Q: A lone tryptophan sits in the helical surface that this minibinder faces. What protein does it belong to?

A: The target is a bacterial HPt domain-containing protein. All the structures and binding changes discussed here come from computer prediction, with nothing measured at the bench.

Q: Then these are the two chains.

Target: MDFKHLANELGVGEDIFIELVDSWINSTGEDIVTLESVRDASDINKAVDYAHKIKGASFQLGFNEIAEVAKSVEIRARSGSIEGLAAALGELRTKRVEIMEFRKNFPTHA

Starting binder: SLTKAEREDLAKVETLISLLVPLMRFYGASEKEVDESVDYIKENRLTSKQAADVVIDFSAEYAGKNQ

Co-folded model of the target and the binder:
């Protein structure tokens, strides 16, 4: 993960990019908790909506692996299935922790 | 009078608005919606951290539709 490169791709300074990353960490954490509440197909729209949210925010910052996991959840949910949701949530949690570790270790701008 | 930290934060907010506006237009937001979002940031005197939340929330709602 290269926050300097991703900030440049977005066209912003690193100071701004890490604020966007902090916002993404918090937003995605809340969305994962919401997705954990999905128990069966009666909540399928929640799975669609919140997977979509993680996907959109992740693609915006260039977190493409994370976005693809969320996209797979969204696609399956649109077809009426929450199969694989728990496994995807585990993967999203792990990847979010990885982003948090990169953020924590990213040098603050002077 | 603004401190150095407050001036730097305001500059970050202006940069985040400059990112947000063309992003909103690209995804088809009306000029009214653009103006309302910019006004929300300015009138409520959002910090750069709060303005970053606005960008992320917009991306979560709209940008993913094109991916």
């Amino acid at each position: 993960m290269d926050f300097k490169h991703l900030a440049n791709e977005l066209g912003v300074g690193e100071d701004i990019f890490i604020e966007l990353v902090d916002s993404w960490i918090n937003s995605t954490g809340e969305d994962i908790v919401t997705l954990e509440s999905v128990r069966d197909a009666s909540d399928i729209n929640k799975a669609v909506d919140y997977a979509h949210k993680i996907k959109g925010a992740s693609f915006q910052l260039g977190f493409n692996e994370i976005a693809e996991v969320a996209k797979s959840v969204e696609i399956r949910a649109r077809s009426g299935s929450i199969e694989g949701l728990a496994a995807a949530l585990g993967e999203l949690r792990t990847k979010r922790v990885e982003i948090m570790e990169f953020r924590k270790n990213f040098p603050t701008h002077a | 009078s603004l401190t150095k930290a407050e001036r730097e934060d305001l500059a970050k907010v202006e940069t985040l608005i400059s990112l947000l506006v063309p992003l909103m237009r690209f995804y088809g937001a009306s000029e009214k919606e653009v103006d309302e979002s910019v006004d929300y940031i300015k009138e409520n005197r959002l910090t750069s951290k709060q303005a970053a939340d606005v960008v992320i929330d917009f991306s979560a709602e709209y940008a993913g539709k094109n991916q």

How do they meet?

A: The target's tryptophan is Trp24, which forms a hydrophobic patch with Leu20 and Leu61. Around it lie Ile16, Glu19 and Ser23, and a stretch running from His52 to Gln60. The binder covers this surface with its first and third helices. Each mutant is compared with the template, meaning the best design so far.

Q: What does G64A do, in the binder's third helix?

A: It is expected to reduce affinity. Gly64 makes a backbone hydrogen bond to the target's Lys55, whereas Ala64 loses that bond and rests against His52. Even a methyl group may prevent the close approach that glycine allows. The starting design remains the template.

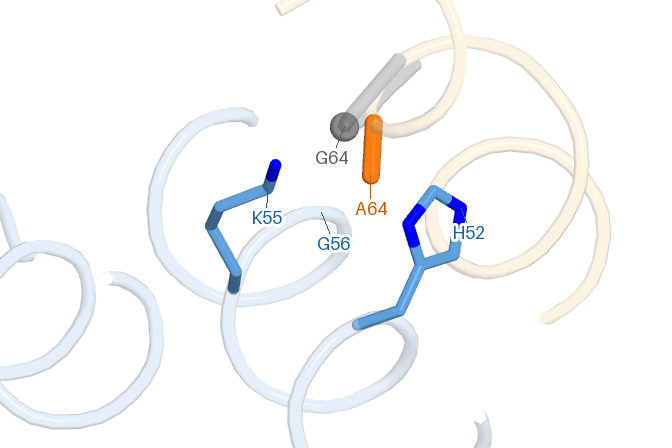
G64A beside the target's His52, Lys55 and Gly56, with the old side chain in gray, the new one in orange and target residues in blue. These views use one predicted model apiece and draw its polar contacts as dashes; some don't hold up in repeat predictions, and the text doesn't count them.

Q: And T15S, in the first helix?

A: This substitution is expected to enhance affinity. Threonine and serine both lie against the target's Ile16, and farther away the binder's Ala63 gains contact with the target's Gly56. Dropping a methyl group may let the binder settle a little differently, though the local contacts offer no clear explanation. The mutant becomes the template.

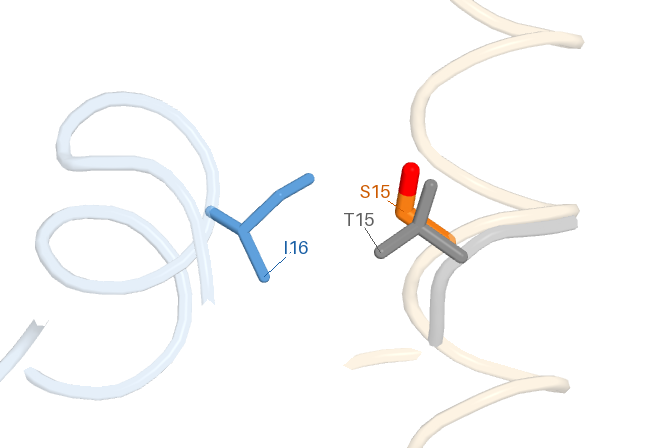
T15S next to the target's Ile16.

Q: What about K12F, one turn earlier?

A: A large reduction in affinity is expected. Lys12 lies along the target's Asp15 and Ile16 and forms a salt bridge with Glu19. Phenylalanine touches the same residues but cannot pair with a charge. A rigid, nonpolar ring is probably a poor neighbour for those acidic side chains. Lys12 stays.

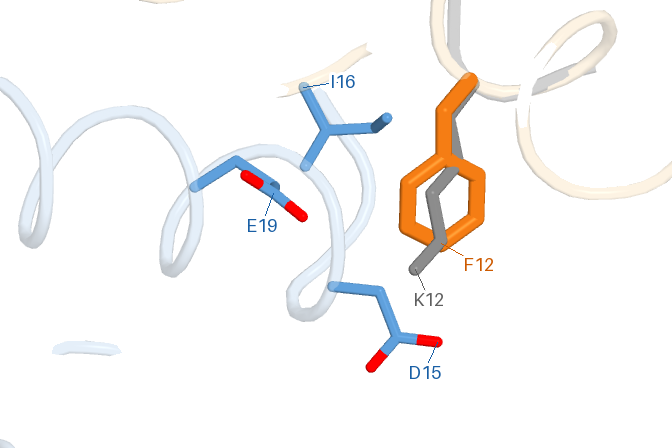
K12F with the target's Asp15, Ile16 and Glu19.

Q: How does L19I fare?

A: It is expected to reduce affinity. In the first helix, Leu19 reaches the target's Leu10 and Val12, while isoleucine keeps only Val12. The two side chains are equally large, but isoleucine branches nearer the backbone, which seems to suit this spot less well. A new contact between the binder's Lys65 and the target's His52 does not compensate, and leucine is retained.

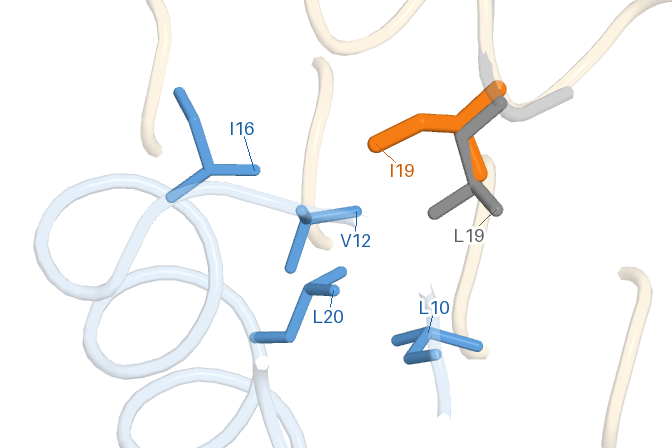
L19I among the target's Leu10, Val12, Ile16 and Leu20.

Q: What happens with P22R, further along that helix?

A: Affinity is expected to be enhanced. Pro22 has no lasting contact with the target, whereas arginine hydrogen-bonds to the backbone of the target's Leu10. Elsewhere, the binder's Tyr27 gains a hydrogen bond to Gln60, and its Gln67 settles against Lys55 with a backbone hydrogen bond. Proline also disrupts helical hydrogen bonding, so its removal could matter in itself. The template now carries T15S and P22R.

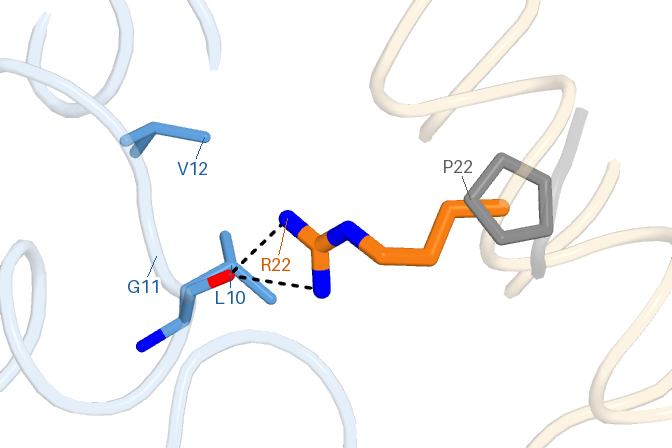
P22R near the target's Leu10, Gly11 and Val12.

Q: What does D53I do in the third helix?

A: Expected affinity is essentially unchanged. Asp53 hydrogen-bonds to the target's Ser23, which isoleucine only grazes. The bond from the binder's Tyr27 to Gln60 also disappears, while its Lys12 picks up contact with Asp15. Neither hydrogen bond appears essential, and the template keeps Asp53.

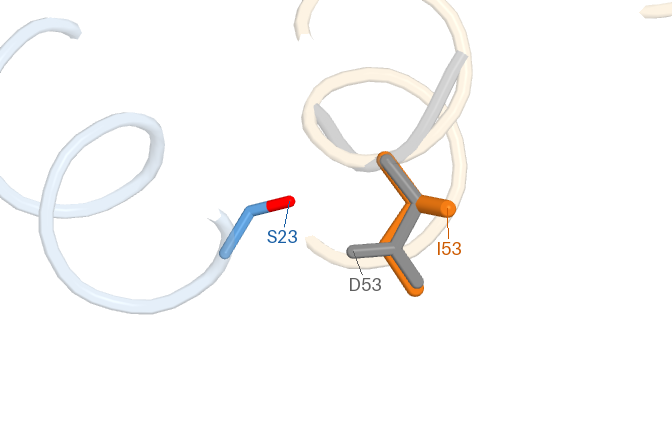
D53I opposite the target's Ser23.

Q: And K65H, in the loop after the third helix?

A: Affinity is expected to hold steady. Lysine and histidine each just brush the target's His52, so there is little interaction to lose and none is gained. The template is unaltered.

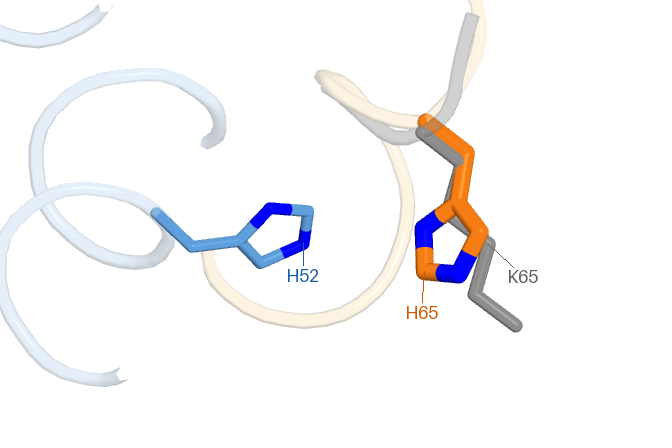
K65H beside the target's His52.

Q: How does D53N compare with the template?

A: The expected affinity is about the same. Asparagine preserves the hydrogen bond to the target's Ser23 without the negative charge, although the binder's Gln67 no longer packs against Lys55. The charge at position 53 seems dispensable, but removing it brings no advantage, so aspartate stays.

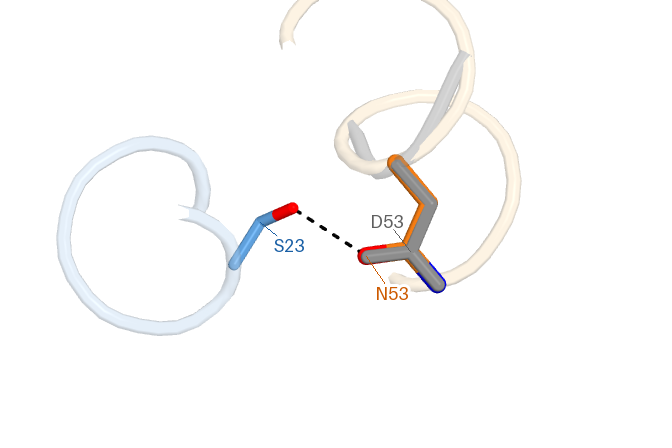
D53N facing the target's Ser23.

Q: What about K65Q?

A: No real change in affinity is expected. Glutamine skims the target's His52 just as lysine does, and the binder's Lys12 gains contact with Asp15. Position 65 apparently lies too far toward the edge for its charge to count. The substitution is not carried forward.

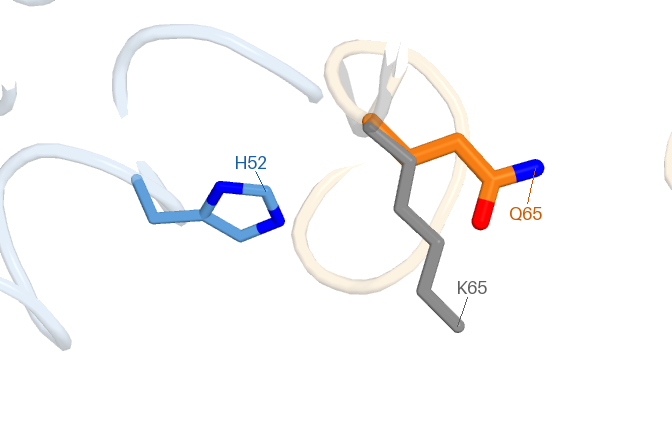
K65Q near the target's His52.

Q: What comes of K12N?

A: It is expected to leave affinity much as it is. Asparagine still touches the target's Ile16 but gives up the salt bridge to Glu19. This sharpens the reading of K12F: since the salt bridge can go at no evident cost, phenylalanine's penalty more likely comes from placing a bulky ring beside acidic residues. The template retains lysine.

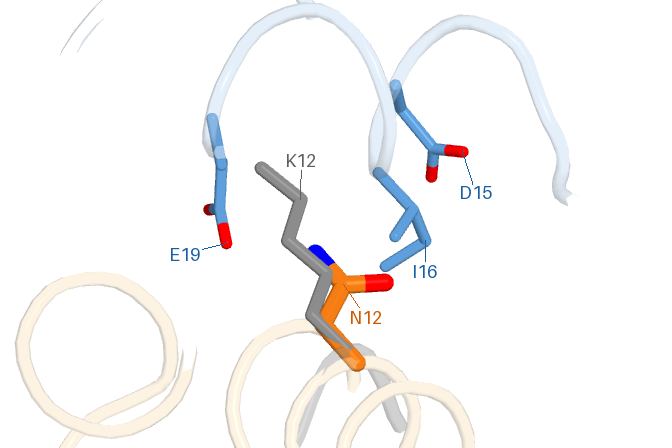
K12N with the target's Asp15, Ile16 and Glu19.

Q: And L16M, also in the first helix?

A: This mutant is expected to match the template in affinity. Methionine covers the target's Ile16 and Leu20, as leucine does. A flexible hydrophobic chain of similar size appears to do the same job, and Leu16 stays.

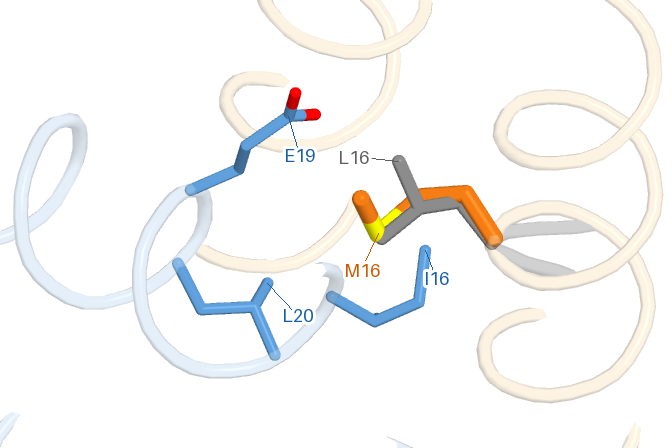
L16M against the target's Ile16, Glu19 and Leu20.

Q: What does I56S do, midway along the third helix?

A: It is expected to reduce affinity sharply. Ile56 nestles among the target's Leu20, Ser23, Trp24 and Leu61, while serine makes only glancing contact with Ser23 and Ala57. The binder's Ala52 also loses Leu20, and its Gln67 leaves Lys55 for a backbone hydrogen bond with Lys71. A small polar side chain probably leaves the hydrophobic patch unfilled and lets the helix shift. Ile56 is kept.

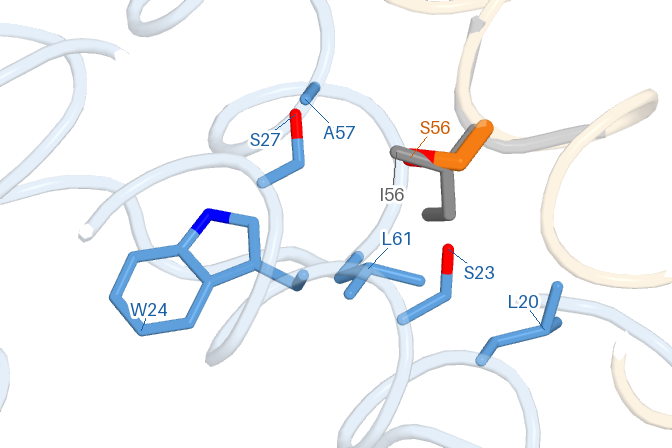
I56S amid the target's Leu20, Ser23, Trp24, Ser27, Ala57 and Leu61.

Q: How about D53E?

A: Expected affinity hardly moves. The longer glutamate keeps the charge but loses the hydrogen bond to the target's Ser23, which it scarcely reaches. With isoleucine and asparagine also tolerated, this position looks permissive. Asp53 remains in the template.

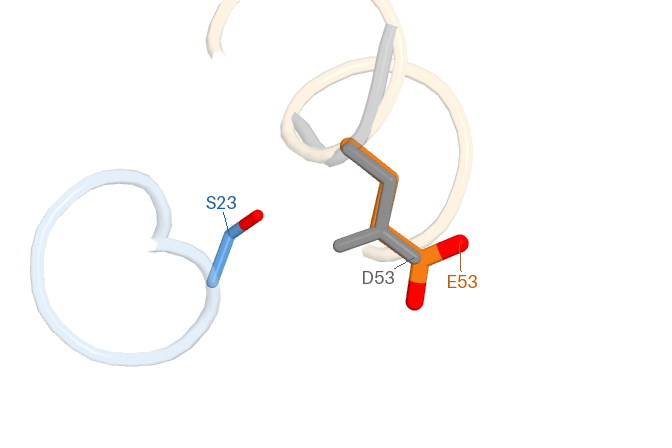
D53E beside the target's Ser23.

Q: What is the effect of S59Q, in the same helix?

A: Reduced affinity is expected. Ser59 both touches the target's Gln60 and hydrogen-bonds to it, whereas glutamine keeps only the touch. The binder's Ile56 also loses Trp24, its Ala63 loses Gln60, and its Gln67 loses the backbone bond to Lys55, although Lys12 gains Asp15. The longer side chain may wedge the third helix away from the target. Serine stays.

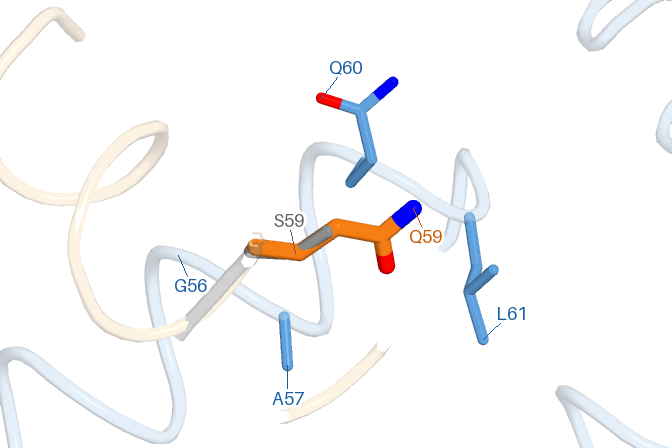
S59Q with the target's Gly56, Ala57, Gln60 and Leu61.

Q: And R22Q?

A: Affinity is expected to stay about level. Glutamine makes no persistent contact with the target, so the hydrogen bond to the backbone of Leu10 goes, as does the one from the binder's Tyr27 to Gln60. That suggests the predicted benefit of P22R owes more to removing proline than to those bonds. The template keeps Arg22.

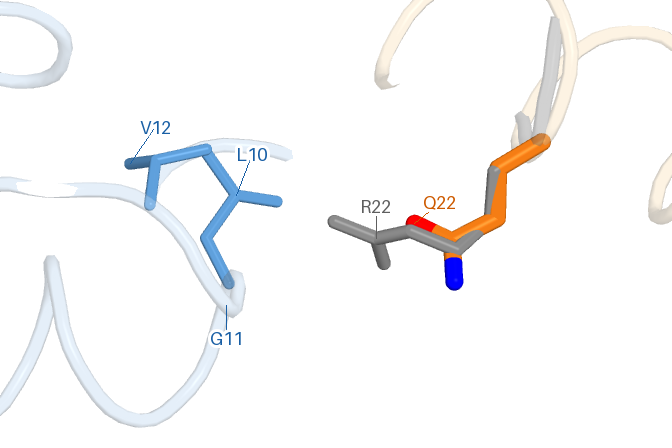
R22Q near the target's Leu10, Gly11 and Val12.

Q: What does A60E do, in the third helix?

A: Its expected effect on affinity is neutral. Like alanine, glutamate lies against the target's Lys53. It adds a hydrogen bond to Ser27 but also brings its negative charge close to the target's Asp31, and the two effects may cancel. Ala60 is retained.

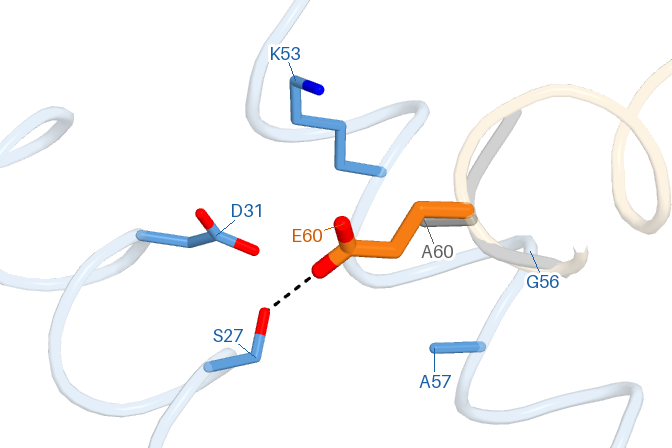
A60E among the target's Ser27, Asp31, Lys53, Gly56 and Ala57.

Q: Which design comes out best overall?

A: The template carrying T15S and P22R. Its interface is predicted with confidence, and it is expected to have greatly enhanced affinity relative to the starting design.

Final binder: SLTKAEREDLAKVESLISLLVRLMRFYGASEKEVDESVDYIKENRLTSKQAADVVIDFSAEYAGKNQ

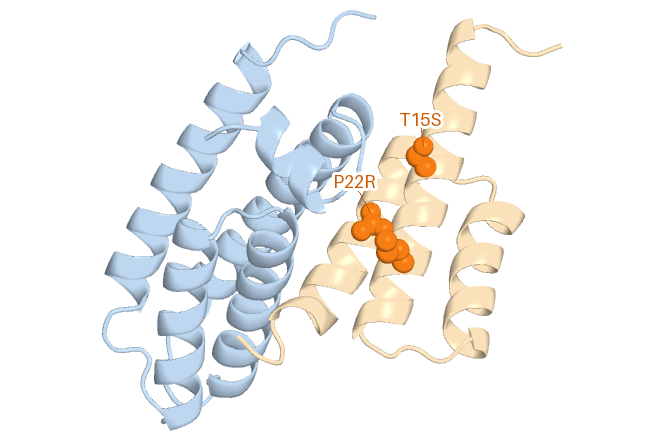
The whole final complex, with the target in pale blue, the binder in pale orange and the side chains that differ from the start as orange spheres.

Q: What does this target want from a binder?

A: The predictions favor a well-filled hydrophobic centre. The binder's Ile56 covers the target's Leu20, Trp24 and Leu61, and a small polar replacement is costly. On the first helix, leucine or methionine at 16 covers the target's Ile16 and Leu20, while position 19 prefers leucine to isoleucine for reaching Leu10 and Val12.

They also favor small residues at several close contacts: serine over threonine at binder position 15, serine over glutamine at 59 beside the target's Gln60, and glycine over alanine at 64 beside its Lys55. Position 22 does well with arginine or glutamine in place of proline. Position 12 accepts lysine or asparagine, but a bulky aromatic ring next to the target's Asp15 and Glu19 is best avoided. Binder positions 53, 60 and 65 tolerate the replacements tried, and an extra hydrogen bond at the rim, especially one that brings like charges together, need not improve predicted affinity.